Client: The site on the small subunit of acetolactate synthase from Clostridia combines a partly greasy helix, an exposed strand edge and scattered charges. How does a 65-residue minibinder cover the grease while satisfying the polar groups?

The target is: MAEENTTGLERIFLSALVYNRTGVLLRVASLFARRGYNVISLTVAETENPVYSRITIVSDVEPHKFLQVERQLSKLEDVIKVVKLNESRLVSSELLLIKVHATNSQRTAVLKTINGFGAKVKDIGHTTITAELTGLPSLIDKFIGKMTKHGIIELSRSGLTALESGDTNIKGIEE

The starting binder is: MSDRERRLAAFEAFFEAAAEVVRILRRSARRQGRTGHVDATLSVIRSEDDDGDERYSFHLSIRVS

This is the structural model for those sequences.
Amino acid sequence: MAEENTTGLERIFLSALVYNRTGVLLRVASLFARRGYNVISLTVAETENPVYSRITIVSDVEPHKFLQVERQLSKLEDVIKVVKLNESRLVSSELLLIKVHATNSQRTAVLKTINGFGAKVKDIGHTTITAELTGLPSLIDKFIGKMTKHGIIELSRSGLTALESGDTNIKGIEE
Amino acid sequence: MSDRERRLAAFEAFFEAAAEVVRILRRSARRQGRTGHVDATLSVIRSEDDDGDERYSFHLSIRVS
């Protein structure tokens, strides 16, 4: 049961517009830790207006707590606006670098998998190939899954950055 | 304080905050039965705005396993 403590959790995607101050970052992280919300990724970057930053949070939470998570985040000092992003309405990306075994006899199969996902070959070693893929978390999950049969040596995967698709923006409010 | 000194102070504060966030998320993940491996990237990007002023942007990306 402890190994399955994620059963019943579903992924929530949150975007928070915040004042560009270091204190808010710590308050967000502490909130999620104190409440036991599973943080999968947290990405912070200055917006086009340097007074503000955007925090993108991916977390696994019981669905009945989604509104609570959103409200609690909205109440923190220096948090201006929080929106829950619908996964089907995201423009988002994660970056993956993955190194797999690829001896001479294996290279064609590995390259076929890489090409099939639209990933880029970044390095070909004597016994390895390293590939890069950017895209939605689900695409990257599938790619990692397919690369497993080749023998994954190591991987590195960024947190998610995301915007809501369409003409809407997080400020939404004419200010 | 000069603009250079202000930018250096902000950079140092952001770096310290990022390190603390990593420690918090790692500890929380471990309490939840996860490995607590953290893959974190901090990027500092220097650019110029339309007025020719130097600007420094900070990007933090954290993934927790």
């Amino acid at each position: 049961m402890a190994e399955e403590n994620t059963t019943g959790l579903e992924r929530i995607f949150l975007s928070a517009l915040v004042y560009n101050r270091t204190g808010v970052l710590l308050r967000v992280a502490s909130l999620f830790a104190r409440r036991g919300y599973n943080v999968i990724s947290l990405t912070v970057a200055e917006t086009e207006n340097p007074v503000y930053s955007r925090i993108t949070i991916v977390s696994d939470v019981e669905p009945h707590k989604f509104l609570q998570v959103e409200r609690q985040l909205s109440k923190l000092e220096d948090v201006i606006k929080v929106v829950k992003l619908n996964e089907s309405r995201l423009v988002s990306s994660e970056l993956l670098l993955i190194k797999v075994h690829a001896t001479n006899s294996q290279r064609t199969a590995v390259l076929k998998t890489i090409n099939g996902f639209g990933a880029k070959v970044k390095d070909i070693g004597h016994t390895t190939i390293t590939a890069e893929l950017t895209g939605l978390p689900s695409l990257i999950d599938k790619f990692i899954g397919k690369m497993t049969k080749h023998g994954i040596i190591e991987l590195s995967r960024s947190g998610l950055t995301a915007l809501e698709s369409g003409d809407t923006n997080i400020k939404g409010i004419e200010e | 304080m000069s603009d250079r000194e202000r930018r250096l102070a902000a950079f140092e504060a952001f770096f310290e905050a990022a390190a603390e966030v990593v420690r918090i998320l790692r500890r929380s993940a471990r309490r939840q039965g996860r490995t607590g491996h953290v893959d974190a990237t901090l990027s500092v990007i220097r650019s110029e705005d339309d007025d020719g002023d130097e600007r420094y942007s900070f990007h933090l990306s954290i993934r927790v396993s």

Consultant: It lays a helix against the target's helix and pairs a strand with the target's Ile40, Leu42 and Val44. All structures and outcomes here are computed predictions, not assay measurements. Each mutant alters the binder and is compared with the baseline, the best design so far.

Client: Take Gln32Asn + Glu54Pro. Gln32, on the helix, rests against the target's Asn38, while Glu54, on the pairing strand, has no steady contact. Is this affinity-enhancing, affinity-reducing or neutral?

Consultant: Affinity-enhancing, by prediction, so both enter the baseline. Asn32 adds a hydrogen bond to the target's Asn38, and Pro54 makes no steady contact. The shorter amide may be better placed, or proline may stiffen the binder; the pair leaves that open.

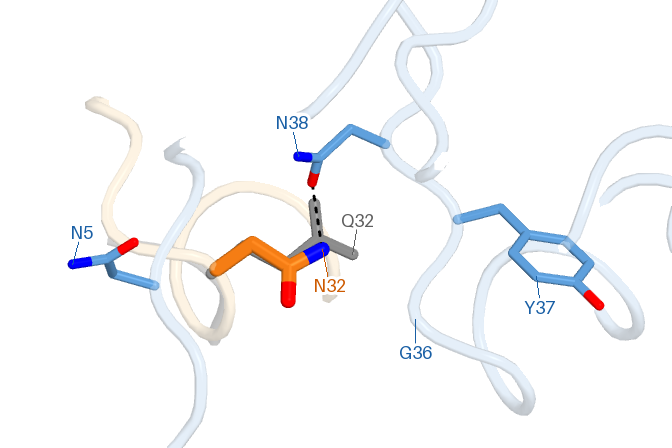
Gln32Asn near the target's Gly36, Tyr37 and Asn38, with the old side chain gray, the new one orange and target residues blue. In every panel, a dashed line is a polar contact in that particular model; a bond that most other predictions lack is treated as absent in the text.

Client: In the helix, Phe14 grazes the target's Thr22 and Ile24 sits against its Ala29. Is Phe14Arg + Ile24Thr tighter or looser?

Consultant: Neither; predicted affinity is about the same, and the baseline stays. Arg14 meets the target's Thr22 and hydrogen-bonds to its Asn20, while Thr24 only brushes the target helix. The binder's Asp39 also bonds to the target's Ser156. Polar gains may offset lost packing.

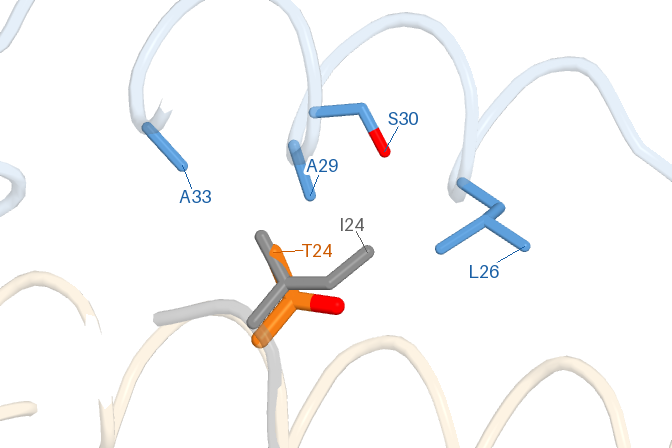
Ile24Thr beside the target's Leu26, Ala29, Ser30 and Ala33.

Client: Ala17, on the helix, touches the target's Leu26. Is Ala17Trp a gain, a loss or a wash?

Consultant: A predicted loss. Tryptophan lies against the target's Thr22 and Gly23 instead. The ring is probably too bulky to occupy alanine's place between the helices.

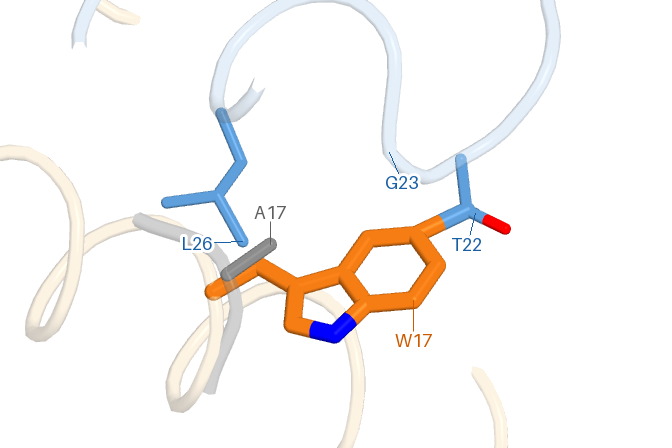
Ala17Trp with the target's Thr22, Gly23 and Leu26.

Client: Loop residue Arg34 leans on the target's Asn38 and hydrogen-bonds to its Val39 backbone. Strand residue Arg63 forms a salt bridge with the target's Glu94, close to its like-charged Arg157. How would Arg34His + Arg63Ala shift binding?

Consultant: It is predicted to weaken greatly. His34 bonds to the target's Asn38, but the backbone bond and salt bridge vanish, as do the contacts of the binder's Asn32. Both arginines may supply useful reach, though their shares cannot be separated.

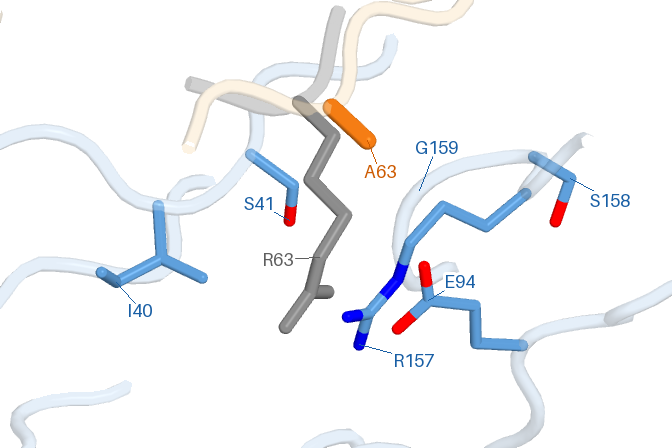
Arg63Ala with the target's Glu94 and Arg157 among its neighbors.

Client: The binder's helix sets Leu25 against the target's Val39. What's the verdict on Leu25Ala?

Consultant: Unfavorable, with much weaker predicted binding. Alanine has no steady contact, and the binder's Val21 loses the target's Leu26. Shortening the leucine probably leaves a hollow in the hydrophobic interface.

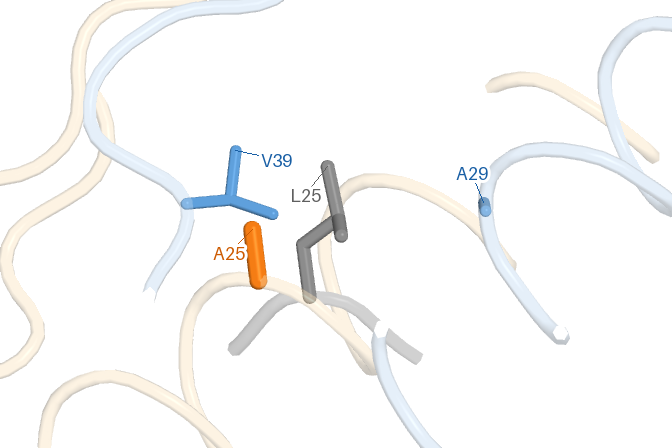
Leu25Ala opposite the target's Ala29 and Val39.

Client: His59, on the strand, lies against the target's Ala45. Is His59Ala likely to gain or lose affinity?

Consultant: It is expected to gain, and Ala59 joins the baseline. The same contact persists, so contacts alone don't explain this. Perhaps a methyl group suits that small nonpolar neighbor without the cost of stripping water from histidine.

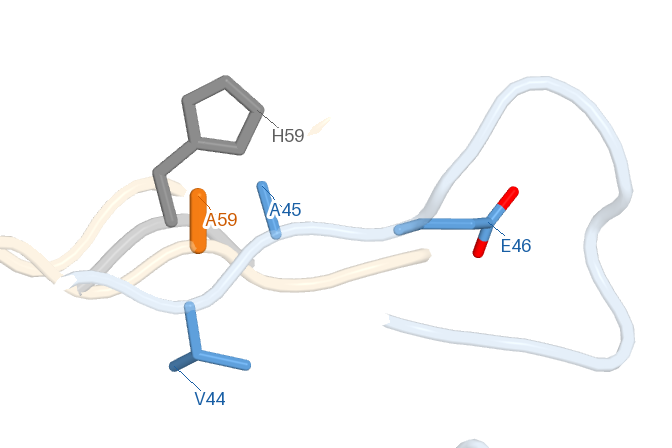
His59Ala beside the target's Val44, Ala45 and Glu46.

Client: The strand's Arg55 makes a salt bridge with the target's Glu46. How would you classify Arg55Tyr?

Consultant: As affinity-reducing in the model. Tyrosine only skims the target's Glu46 and Pro50. An uncharged ring seems a poor replacement for the ion pair.

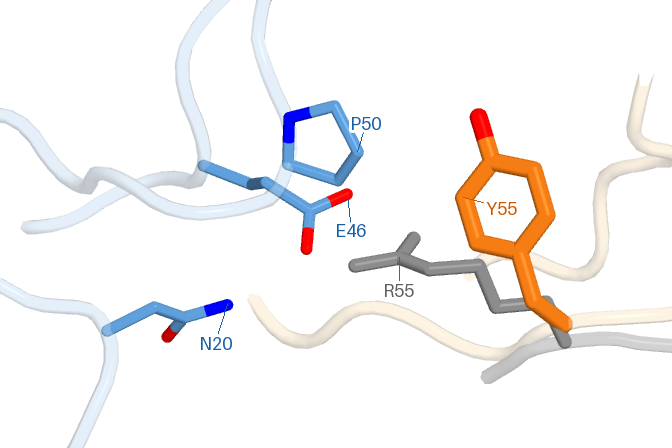
Arg55Tyr near the target's Asn20, Glu46 and Pro50.

Client: Glu12, on the helix, has no lasting target contact. Does Glu12Arg bind more tightly or more loosely?

Consultant: Neither, as computed, so Glu12 stays. Arginine finds no partner either, which probably explains why reversing the charge matters so little.

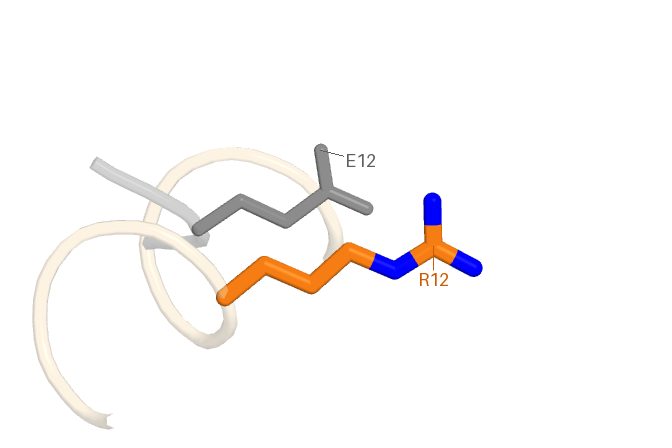
Glu12Arg, with no target residue close enough to be drawn.

Client: Asn32Gln + Ala59His restores two starting residues. Asn32 hydrogen-bonds to the target's Asn38, and Ala59 touches its Ala45. Gain, loss or wash?

Consultant: A modelled loss. Gln32 still touches the target's Asn38 but bonds to its Gly36 backbone instead. His59 keeps its contact, while the binder's Leu60 loses side-chain packing with the target's Val44. Histidine already fared worse than alanine, so this doesn't establish a separate benefit for Asn32.

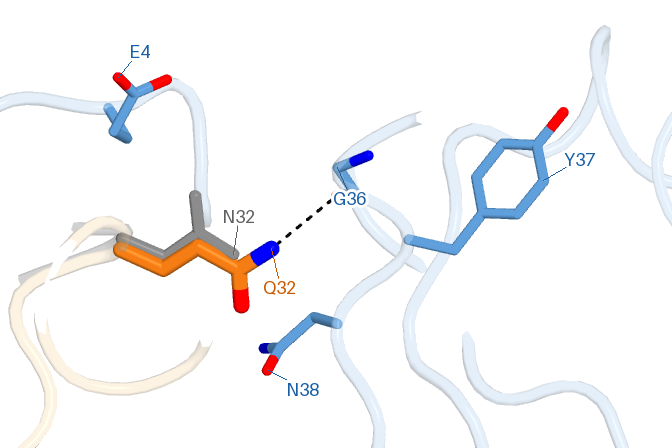
Asn32Gln near the target's Gly36, Tyr37 and Asn38.

Client: Arg55 pairs with the target's Glu46, and Ser57 on the same strand also touches it. What would Arg55Lys + Ser57Lys do to binding?

Consultant: The prediction is that it weakens. Lys55 loses steady contact, and Lys57 lies against the glutamate without a salt bridge. Positive charge alone seems insufficient; arginine's reach and forked tip may matter, though either substitution could be responsible.

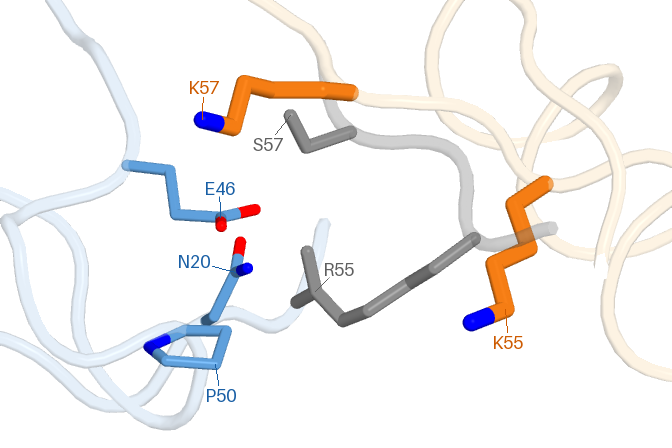
Arg55Lys + Ser57Lys with the target's Asn20, Glu46 and Pro50.

Client: Along the helix, Phe14 meets the target's Thr22 and Glu20 meets its Leu26. Your verdict on Phe14Leu + Glu20Asp?

Consultant: Unfavorable; computed binding is weaker. Both smaller side chains now only graze their partners, suggesting that reach matters at one or both positions.

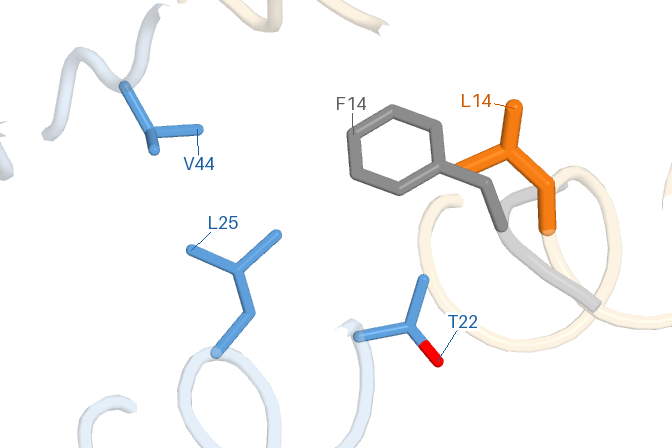
Phe14Leu near the target's Thr22, Leu25 and Val44.

Client: Arg34 hydrogen-bonds to the target's Asn38 and Val39 backbone, and the strand's Ile62 pairs backbone to backbone with its Leu42. Should Arg34Ser + Ile62Leu gain or lose affinity?

Consultant: It is expected to lose. Leu62 keeps the pairing, adds packing with the target's Leu42 and makes a backbone hydrogen bond with its Ser41. Ser34, however, has no steady contact, and the binder's Asp39 loses its bond to the target's Arg157 backbone. The lost loop contacts may outweigh the additions.

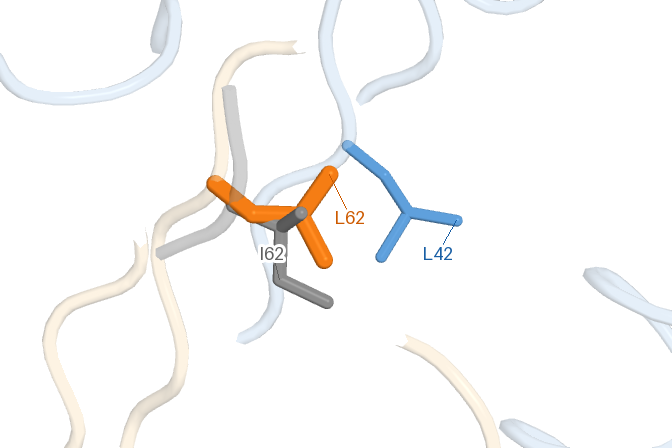
Ile62Leu next to the target's Leu42.

Client: With Arg34 bonded to those same partners and Ser57 against the target's Glu46, which class does Arg34Tyr + Ser57Trp fall into?

Consultant: Strongly affinity-reducing, by prediction. Tyr34 bonds to the target's Asn38 but misses its Val39 backbone, and Trp57 spreads over its Glu46 and Thr47. The binder's Asn32 and Asp39 lose their hydrogen bonds. Either ring might disrupt these polar regions.

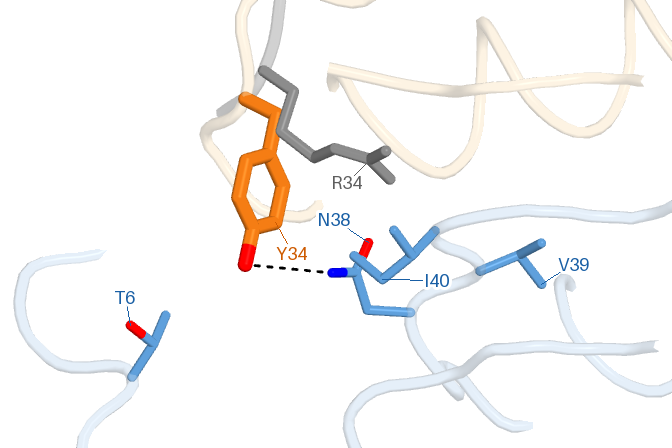
Arg34Tyr beside the target's Asn38, Val39 and Ile40.

Client: Arg63 sits between the target's attractive Glu94 and repulsive Arg157. Is Arg63Asp tighter or looser?

Consultant: Looser in the model. Aspartate forms a salt bridge with the target's Arg157 but brings like charge near its Glu94. Pairing with the glutamate appears to be worth more, or arginine's length fits better.

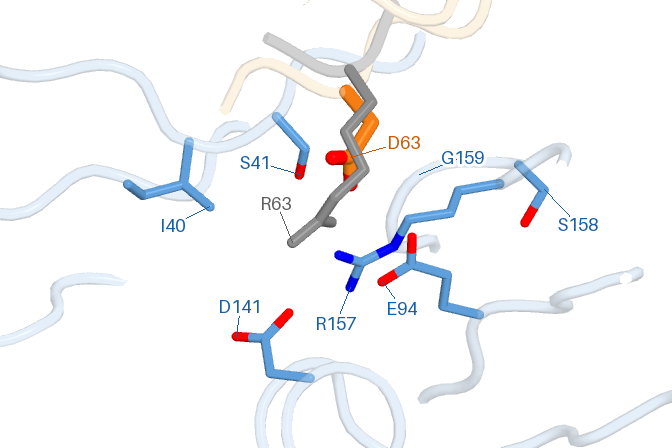
Arg63Asp with the target's Glu94 and Arg157 among the surrounding residues.

Client: Ser57 touches the target's Glu46, and Ile62 pairs with its Leu42 backbone. Is Ser57Ala + Ile62Met a gain, a loss or a wash?

Consultant: A computed loss. Both contacts survive and methionine adds packing with that leucine, though the binder's Ile24 loses the target's Ala29. The cause is unclear; serine's hydroxyl or isoleucine's preference for strands may be missed.

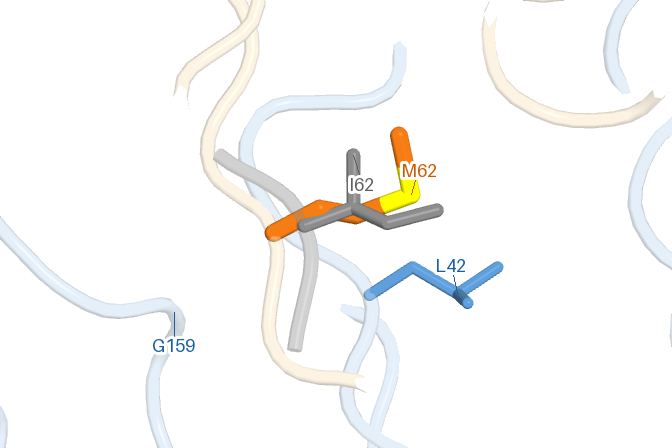
Ile62Met near the target's Leu42 and Gly159.

Client: In this baseline, Ala17 touches the target's Thr22, while the strand's Tyr56 has no steady contact. How would binding respond to Ala17Val + Tyr56Phe?

Consultant: It is predicted to strengthen, and both join the baseline. Val17 lightly brushes the target's Leu25 and Leu26, and Phe56 makes no steady contact. That explains little. Valine may fill space that tryptophan overfills, or phenylalanine may help the binder's own packing.

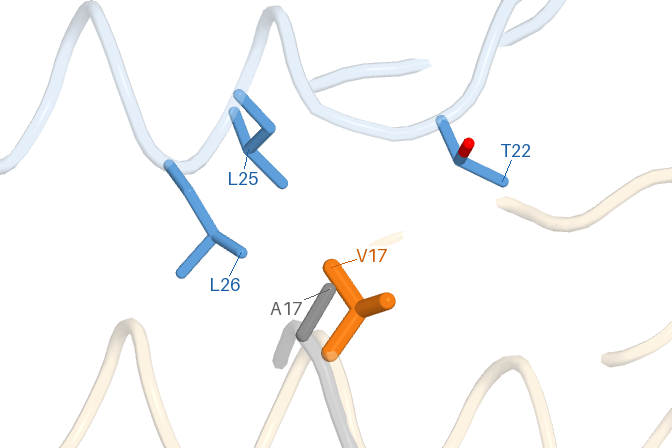
Ala17Val beside the target's Thr22, Leu25 and Leu26.

Client: The binder's Leu25 now nestles against the target's Ala29, Val39 and Leu42. What's the verdict on Leu25Lys?

Consultant: Very unfavorable for predicted binding. No reliable bound arrangement emerges, so its contacts are unknown. Burying a charge among nonpolar groups is probably costly; together with the alanine mutant, this suggests a need for hydrophobic bulk.

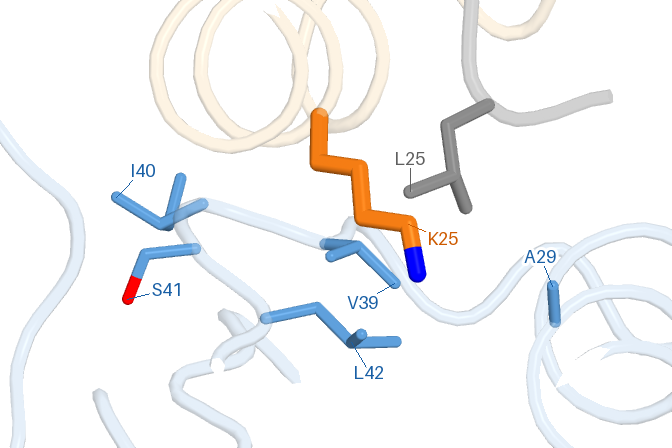
Leu25Lys laid onto the earlier design's pose, near the target's Ala29, Val39 and Leu42.

Client: Which design comes out best overall?

Consultant: The one carrying Ala17Val + Gln32Asn + Glu54Pro + Tyr56Phe + His59Ala. Its interface is confidently modelled, and its predicted binding is far better than the start's.

Its sequence is: MSDRERRLAAFEAFFEVAAEVVRILRRSARRNGRTGHVDATLSVIRSEDDDGDPRFSFALSIRVS

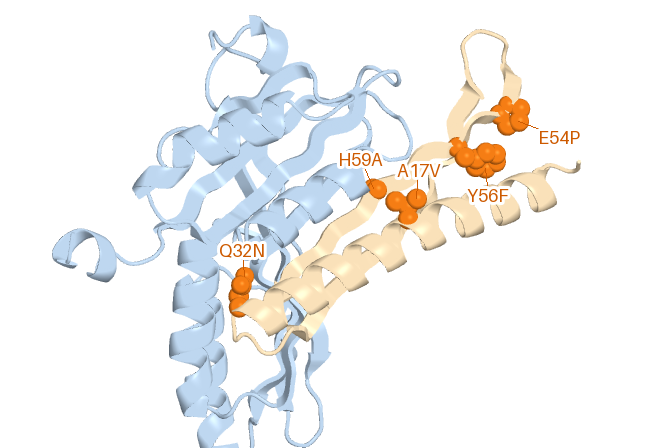
The final complex, target pale blue and binder pale orange, with side chains that differ from the start as orange spheres.

Client: What does this target want from a binder?

Consultant: The predictions favor a hydrophobic center with specific polar partners around it. The binder's Leu25 has the clearest support, joined by Val21 and Ile24 against the target helix and Phe58 against the target's Leu25 and Val44. The binder's Leu60, Ile62 and Val64 supply backbone pairing with the target strand.

At the edges, they favor Arg55 for the target's Glu46 and Arg63 for its Glu94. Arg34, which reaches the target's Val39 backbone, also looks worth keeping, though it is only ever replaced alongside another residue. Binder position 59 does better with alanine than histidine, and position 17 seems to suit a modest nonpolar side chain. Asn32's early hydrogen bond is not a steady feature of the final model, so its role remains uncertain.

The predictions argue against shrinking or charging binder position 25, putting a large ring at 17, or giving up either salt bridge, even for a new one with the target's Arg157.